# Substitutions in a nanobody against deoxynucleoside monophosphate kinase

The target is deoxynucleoside monophosphate kinase, an enzyme that phosphorylates DNA precursors. The site combines a strand, the loop leading into it and neighbouring helices.

Target sequence: MIVGLSGYARSGKDTAARHLIEQGWRRDAFADRLRDFLYGQNPIVLYPVPGGVPEYTRLSILVDDIGWERAKLESPEVADLLLRTGTEAGRRVLGEHVWVNAVFDSYRPGENLVITDCRFPNEADRVREMGGIVVRINRHGVGPRRTSTGELHVSDVALDEYPFDWIFDNDGTEDDLHALIGYMVRVERNVA

Starting nanobody: EVQLVESGGGLVQPGGSLRLSCAASGFTISSSHMSWVRQAPGKGLEWIGRIYTSGSTDYNPSLKSLVTISRDNSKNTLYLQMNSLRAEDTATYYCAKHANVTRRANPIEGLDYWGQGTTVTVSS

Computed backbone of the complex, before any changes:
């Protein structure tokens, strides 16, 4: 069974995914394939040190130390590598769907897979084409991020009008969300 | 306690228009997804459409050209505008509140509170 999760940051996608992982589901993400590619290439990057001399380090050492989110935020070179590798090396050379294909090329029939980052229509459509379902998680007071110029991130709003198979309003406890996810899994398995 | 009260039903001539209202109490109408559902005499339930908390709407494809769902948050009221009414639109019309789940494949699933309904009769 394949489930694709969509929602704004802090909507509860990680809580939903964790529940499924505890039930034996494998977790994947379209963004992780790009990150894994760069991690494997393991280039030398410049890491600016506040108040000190900038350091050259291997990408893997930096990421293992501070994580991808801090590495991307604190190193413009890491952010640029992610952007250019995703677009110029990935989509331009290997095809528009390369990162989506990388997730599904590893999929084994009968496996339970949760994908945590459905953000674009082509990603959501591919989950459905593979026989999966696309699930939106909403939370009161949680909305799309804005760029430094105040504009909405396109990845945050690209699915706002998408016809999701399920929509959950995550305004209760973690146990409430886990119960909704469990209910959905039972219903979708009975259709088979 | 959640209550939904439909009004605006009655007798209307074929080709006429009618606006139904649903007054909500016990919750803020904009905090829940809301649906309209109808039941013709001797028939099953037919989902008409839904308004999401965002204000976006979706409709039963067979009814989409005939109906419009709206709400007035200041009056805590849901509306169903129906146009070009036909004898086959004779039914009891219900408004209903979604729980914390909405399912595309079965849009009536997850409706936890229903009004008593208002009857629309389309007859010449």
């Amino acid at each position: 069974m394949i489930v694709g999760l969509s929602g704004y940051a802090r909507s509860g996608k990680d809580t939903a995914a964790r529940h499924l992982i505890e039930q034996g589901w494998r977790r994947d993400a379209f963004a992780d394939r790009l990150r894994d590619f760069l991690y494997g290439q393991n280039p030398i990057v410049l890491y600016p040190v506040p108040g000190g001399v900038p350091e050259y380090t291997r990408l893997s050492i930096l990421v293992d130390d501070i994580g991808w989110e801090r590495a991307k935020l604190e190193s413009p070179e890491v952010a640029d590598l992610l952007l250019r590798t995703g677009t110029e090396a990935g989509r331009r050379v290997l095809g528009e769907h390369v990162w989506v294909n990388a997730v599904f090329d590893s999929y084994r029939p009968g496996e339970n897979l949760v994908i945590t980052d459905c953000r674009f229509p082509n990603e959501a459509d591919r989950v459905r084409e593979m026989g999966g379902i696309v699930v939106r998680i909403n939370r009161h007071g949680v909305g799309p991020r804005r760029t430094s110029t105040g504009e909405l991130h396109v990845s945050d709003v690209a699915l706002d009008e998408y016809p999701f198979d399920w929509i959950f309003d995550n305004d209760g406890t973690e146990d409430d969300l886990h119960a909704l996810i469990g209910y959905m899994v039972r219903v979708e398995r009975n259709v088979a | 306690e959640v209550q939904l009260v439909e009004s605006g039903g009655g007798l209307v001539q074929p080709g006429g228009s009618l606006r139904l209202s649903c007054a909500a109490s016990g919750f803020t109408i904009s905090s829940s997804h809301m649906s309209w559902v109808r039941q013709a005499p001797g028939k099953g339930l037919e989902w008409i459409g839904r308004i999401y908390t965002s204000g976006s709407t979706d409709y039963n494809p067979s009814l989409k050209s005939l109906v419009t769902i709206s709400r007035d948050n200041s009056k805590n009221t849901l509306y169903l505008q129906m146009n070009s009414l036909r004898a086959e639109d004779t039914a009891t019309y219900y408004c209903a509140k979604h729980a914390n789940v909405t399912r595309r494949a079965n849009p009536i699933e997850g409706l936890d509170y229903w009004g008593q309904g208002t009857t629309v009769t389309v007859s010449s």

None of these binders was made or tested, so all structures and binding effects are predictions. Numbering is sequential along each chain, without an antibody scheme. Residues numbered up to 124 here are the nanobody's, and higher ones are the target's.

In the starting model, CDR3 follows the target's strand, with Asn100, Thr102 and Arg104 making backbone hydrogen bonds to Asp169, Ile167 and Asp165, respectively. Between them, Val101 and Arg103 rest against target Trp166, and Arg103 forms a salt bridge with Glu188. Nanobody His33, Ser56 and Glu109 hydrogen-bond to Asp169, Glu161 and Tyr183, in that order, while Tyr52 leans on Ile167.

## Step 1: V101F + T102S

With V101F + T102S in CDR3, predicted affinity rises sharply, and this becomes the best design so far. Val101 touches target Trp166 and Phe168, whereas Phe101 keeps Trp166 and trades Phe168 for Leu180 and Tyr183 on the helix. Ser102 preserves the backbone bond to Ile167. The larger ring plausibly spans the hydrophobic surface between strand and helix better, although the two substitutions cannot be credited separately.

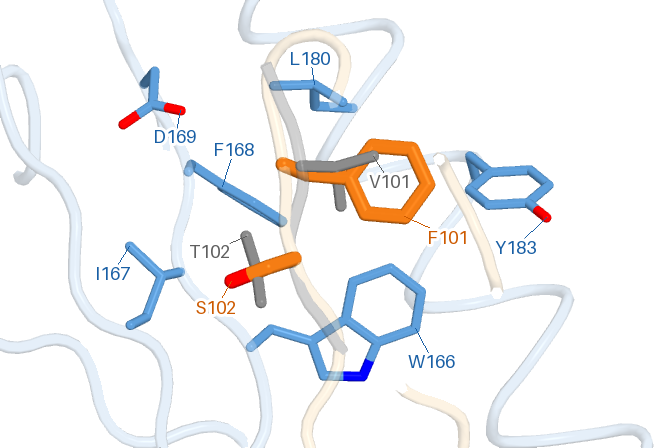
V101F + T102S, with old side chains in gray, new ones in orange and target residues, including Trp166, Leu180 and Tyr183, in blue. Dashes in these pictures mark polar contacts in a single prediction; the text follows the consensus of the predictions, so the two can differ.

## Step 2: F101Y + S102G

F101Y + S102G ranks far worse. Tyr101 retains the ring's partners and adds target Phe168, and Gly102 still bonds to Ile167. Elsewhere, Arg104 gains a salt bridge to Asp165 and Ser56 loses its bond to Glu161. These contacts hardly explain so large a drop. Possible costs are a hydroxyl in hydrophobic surroundings and a glycine that loosens the paired strand.

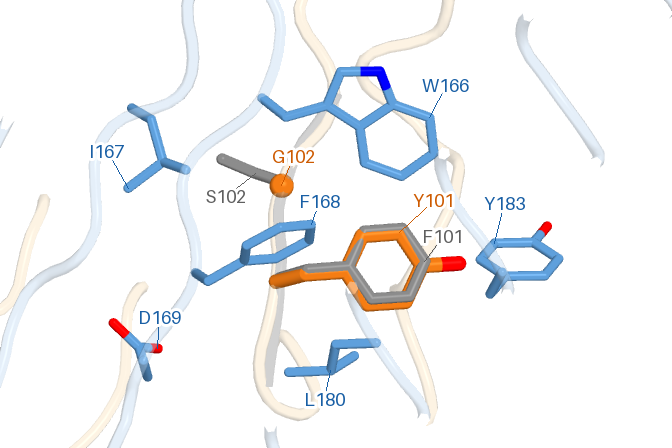
F101Y + S102G beside target Trp166, Ile167, Phe168 and Tyr183.

## Step 3: N100L + R104G

N100L + R104G brings a large predicted loss. Besides their backbone bonds, Asn100 contacts target Leu180 and Arg104 lies across Pro163, Phe164 and Asp165. The variant cannot be placed reliably, so its contacts are unknown. Glycine removes the side chain covering that loop, but leucine could share the blame.

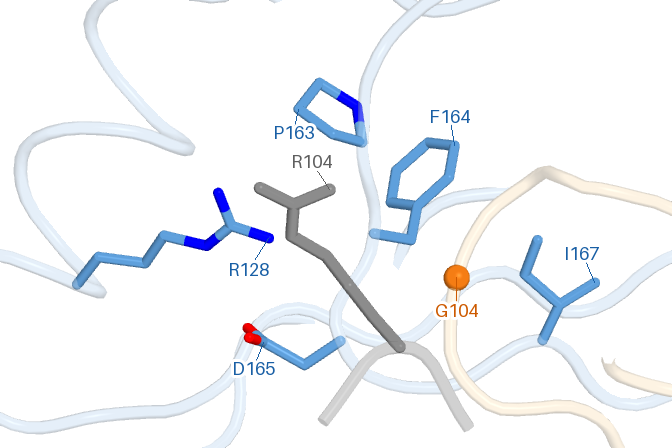
R104G near target Arg128, Pro163, Phe164 and Asp165.

## Step 4: N100Y + S102R

The predicted effect of N100Y + S102R is strongly negative. Both original residues are small and pair through their backbones with the target's strand, at Asp169 and Ile167. Two bulky replacements may disturb that pairing, though there is no trustworthy model of the variant complex to check.

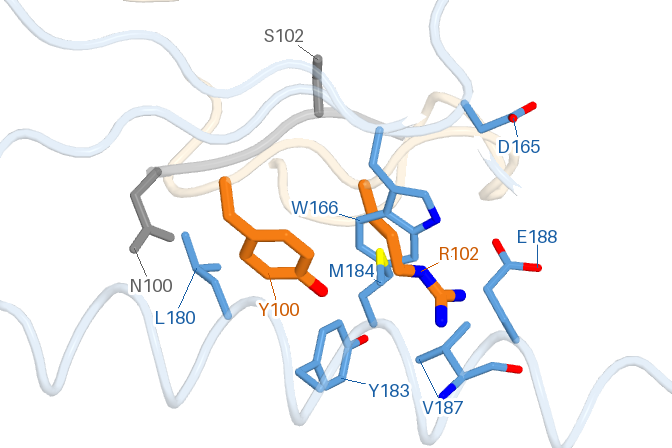
N100Y + S102R laid onto the earlier design's pose, with target Trp166, Leu180, Tyr183 and Glu188.

## Step 5: S56M + R103W

S56M + R103W is predicted to be highly deleterious. Its binding geometry is unresolved, so only the old contacts offer clues. Methionine lacks the hydroxyl that Ser56 can offer target Glu161, and tryptophan cannot replace the salt bridge from Arg103 to Glu188. Leaving either carboxylate without its partner could be costly.

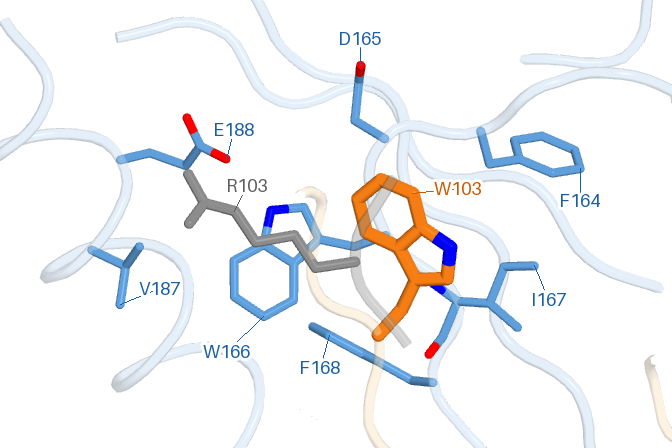
R103W superimposed on the earlier design's pose, near target Trp166, Val187 and Glu188.

## Step 6: S56Y + R104F

Predicted affinity falls steeply with S56Y + R104F. Tyr56 rests against target Glu161 without serine's hydrogen bond. Phe104 keeps the backbone bond and the contacts with Pro163 and Asp165, but loses Phe164. It also removes a positive charge close to target Arg128, which ought to ease repulsion, yet any such benefit appears to be outweighed.

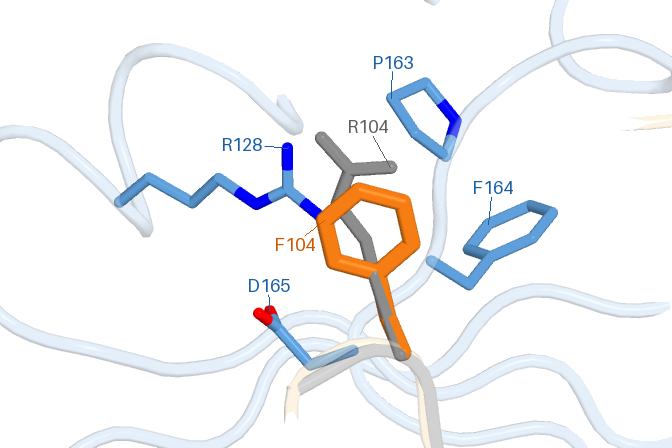
R104F with target Arg128, Pro163, Phe164 and Asp165.

## Step 7: R104N + E109Q

R104N + E109Q ranks worse than the best design so far. Asn104 holds on to target Asp165 but no longer reaches Pro163 or Phe164. Gln109 keeps the hydrogen bond to Tyr183 while losing glutamate's close packing there, and the Ser56 bond to Glu161 disappears. The loss may reflect this general thinning of the interface.

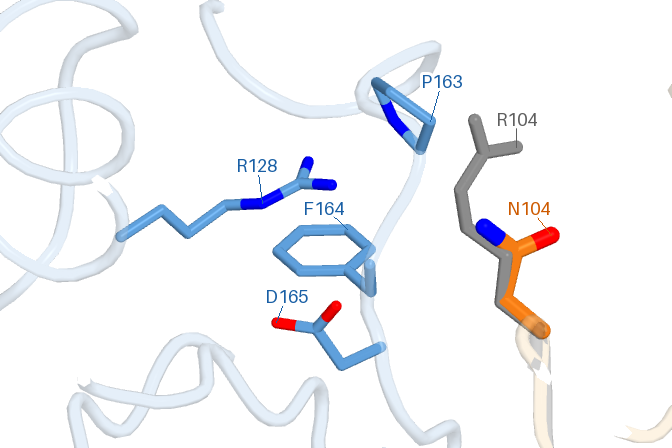
R104N alongside target Arg128, Pro163, Phe164 and Asp165.

## Step 8: F101D + R104M

For F101D + R104M, the predicted loss is large. No dependable pose emerges. Aspartate would put a charge where Phe101 meets target Trp166, Leu180 and Tyr183, and stripping water from a carboxylate is expensive. Methionine also changes the side chain over the Pro163 loop, so the cause is not isolated.

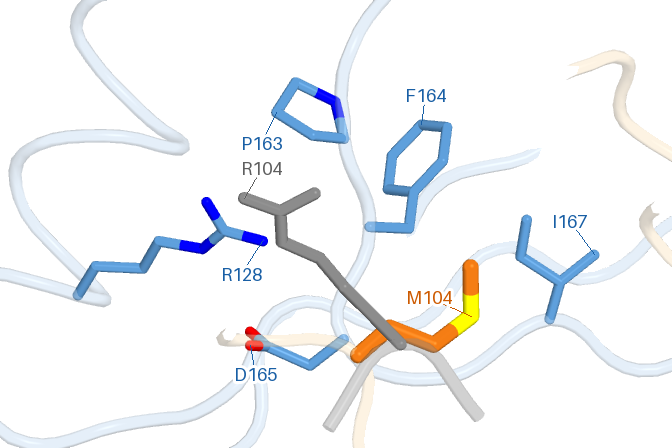
R104M near target Arg128, Pro163, Asp165 and Ile167.

## Step 9: A99G

A99G is predicted to be beneficial, and it joins V101F + T102S in the best design so far. This CDR3 position only grazes target Asp169, as either alanine or glycine, so contacts do not explain the gain. Glycine allows more backbone angles and might help the adjoining residues settle against the strand.

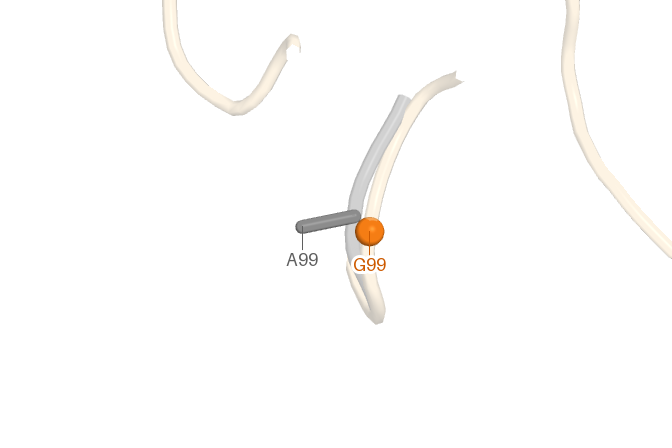
A99G, with no target residue close enough to be drawn.

## Step 10: S102Q + R104Y

Against the updated design, S102Q + R104Y ranks far worse. Ser102 and Arg104 supply backbone bonds to target Ile167 and Asp165, and the variant's placement is too uncertain to tell whether these survive. Extra bulk at 102, the loss of arginine, or both could be responsible.

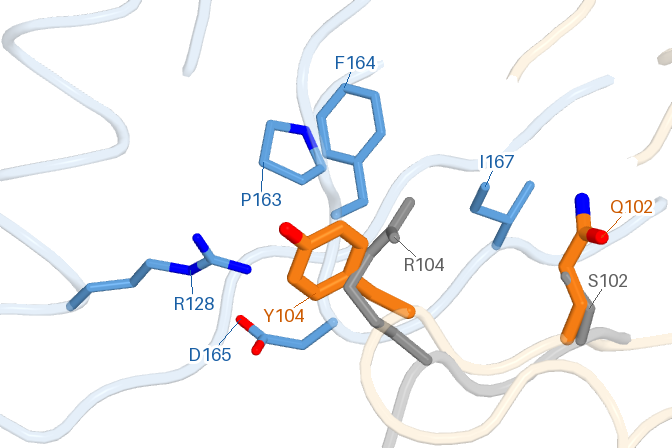
S102Q + R104Y with target Arg128, Pro163, Asp165 and Ile167.

## Step 11: S56G

S56G is predicted to be roughly neutral and is not carried forward. The hydrogen bond from CDR2 to target Glu161 goes, and glycine makes no lasting contact in its place. That bond therefore seems to contribute little, perhaps because water serves the glutamate equally well. Its loss is probably not the main problem in steps 2, 5, 6 or 7.

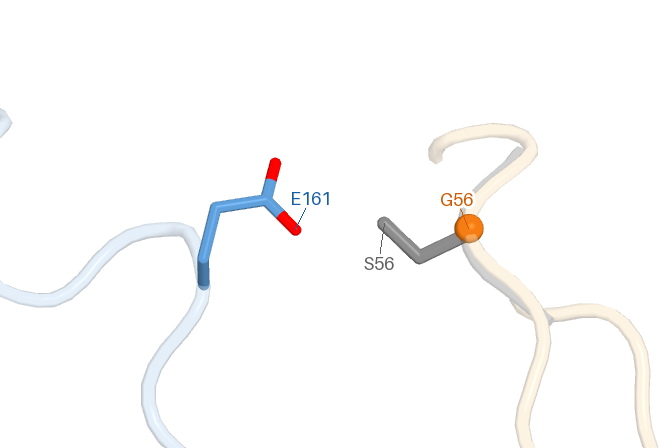
S56G beside target Glu161.

## Step 12: F101M + R104M

F101M + R104M has a strongly negative predicted effect. Met101 touches all of phenylalanine's partners plus target Phe168. Met104 keeps Pro163, Asp165 and the backbone bond, and adds Phe164. Touching more residues evidently does not ensure a better fit: flexible methionines may be poor stand-ins for a rigid ring or a charged group.

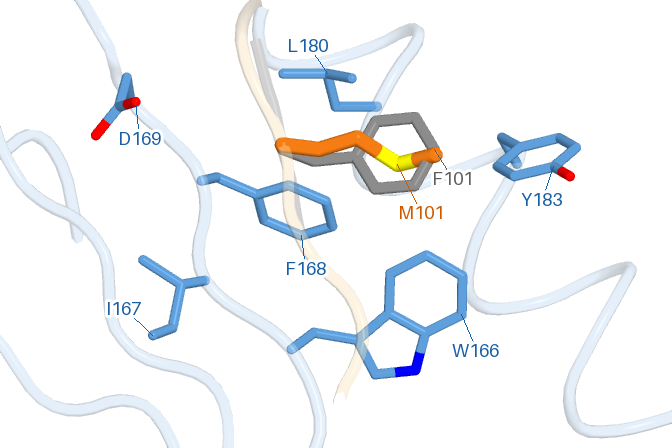
F101M among target Trp166, Phe168, Leu180 and Tyr183.

## Step 13: F101M + S102W

With F101M + S102W, predicted affinity falls a long way. This time Met101 exchanges target Trp166 for Phe168. Trp102 keeps the backbone bond and adds packing against Ile167, while Arg103 picks up Val187 and His33 loses its hydrogen bond to Asp169. Methionine may fit poorly, or the bulky indole may shift the interface.

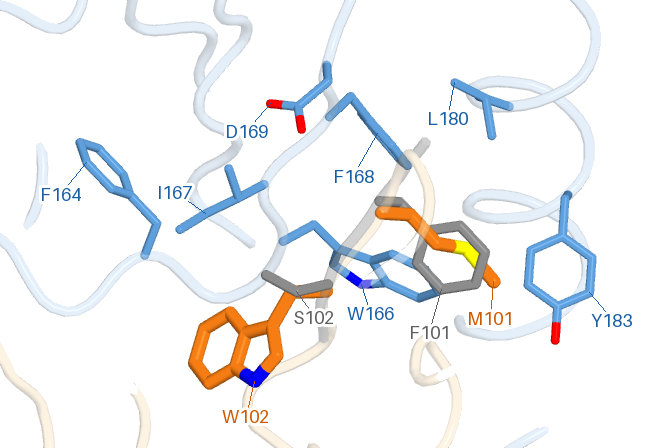
F101M + S102W with target Trp166, Ile167, Phe168 and Asp169.

## Step 14: H33K + N100R

H33K + N100R ranks about the same, so neither substitution is kept. In CDR1, Lys33 replaces histidine's hydrogen bond and packing at target Asp169 with a salt bridge. Arg100 preserves asparagine's backbone bond and Leu180 contact, but Phe101 loses touch with Leu180. Gains and losses may cancel, or both positions may simply tolerate these long, basic side chains.

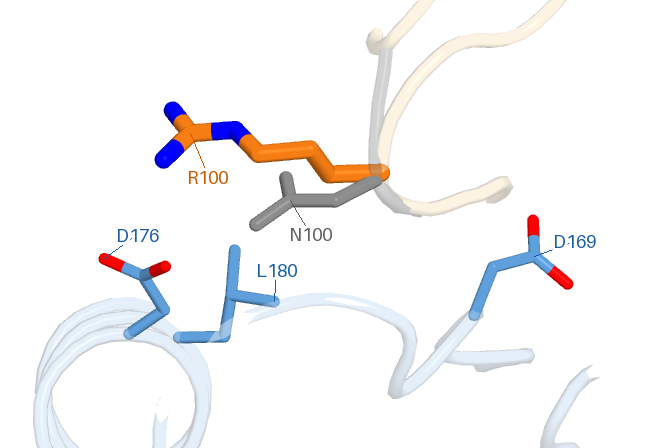
N100R near target Asp169, Asp176 and Leu180.

## Step 15: R104I

R104I alone produces a large predicted loss. Isoleucine retains the contacts with target Pro163 and Asp165, including the backbone bond, and removes the like charge near Arg128, so the contacts give no clear reason. Arginine's charge may suit the acidic loop overall, although the best design so far shows no salt bridge there. Replacing Arg104 could thus have contributed to several earlier losses.

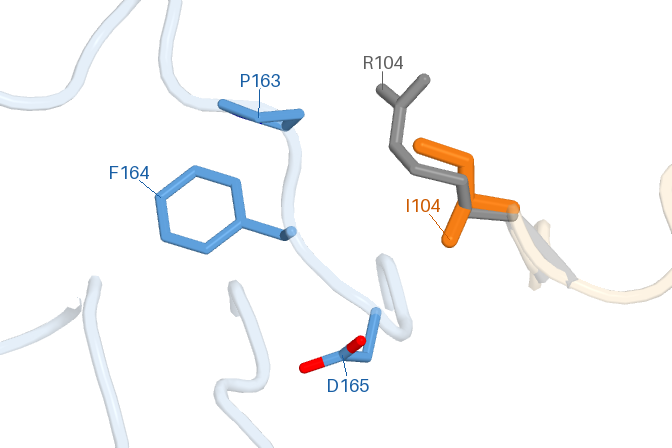
R104I against target Pro163, Phe164 and Asp165.

## Step 16: F101W + R103S

F101W + R103S is predicted to be strongly deleterious. Trp101 keeps phenylalanine's contacts and adds target Phe168. Ser103 still touches Trp166 but loses the salt bridge to Glu188, and Glu109 no longer packs against Tyr183. The missing charge pair and an oversized ring are both plausible causes.

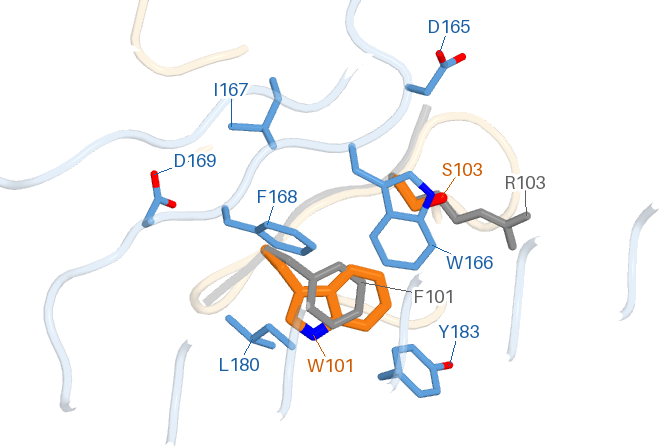
F101W + R103S with target Trp166, Phe168, Leu180 and Tyr183.

## Step 17: R104V

R104V ranks far worse. Valine maintains the backbone bond and packing at target Asp165 but swaps Pro163 for Phe164, and Glu109 loses its packing with Tyr183. As with isoleucine, keeping the backbone bond is not enough, which suggests that arginine's charge or reach matters.

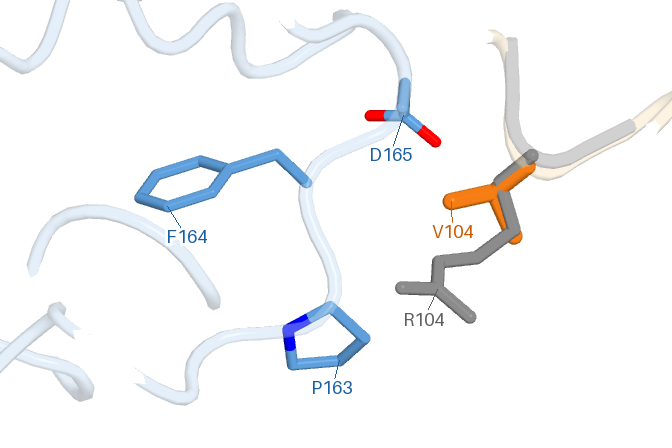
R104V beside target Pro163, Phe164 and Asp165.

## The final design

The overall best is V101F + T102S + A99G. It ranks far better than the starting nanobody, and its interface is predicted with moderate confidence.

Final sequence: EVQLVESGGGLVQPGGSLRLSCAASGFTISSSHMSWVRQAPGKGLEWIGRIYTSGSTDYNPSLKSLVTISRDNSKNTLYLQMNSLRAEDTATYYCAKHGNFSRRANPIEGLDYWGQGTTVTVSS

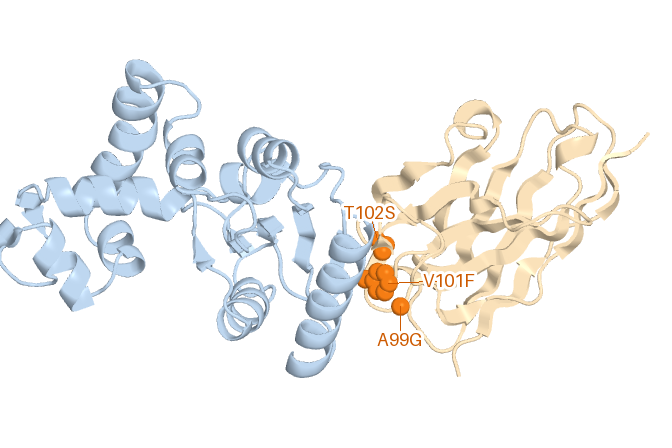
The final complex, with the target in pale blue, the nanobody in pale orange and side chains that differ from the start as orange spheres.

## What this target wants from a binder

The predictions favor a CDR3 whose backbone pairs with target Asp165, Ile167 and Asp169. They prefer phenylalanine at 101, against Trp166, Leu180 and Tyr183, together with a small serine at 102. Glycine at 99 gives a separate predicted gain.

They also favor arginine at 104, despite nearby target Arg128: every variant lacking it ranks worse, including two single substitutions. Arg103 opposite Glu188 and Glu109 against Tyr183 look worth keeping, though that evidence comes only from paired changes. Ser56 appears dispensable, and positions 33 and 100 accept lysine and arginine together.

The clearest thing to avoid is a branched hydrophobic residue at 104. Paired substitutions also argue against bulk or glycine at 102, and against a charged, more flexible or larger side chain at 101, even when the model shows extra contacts.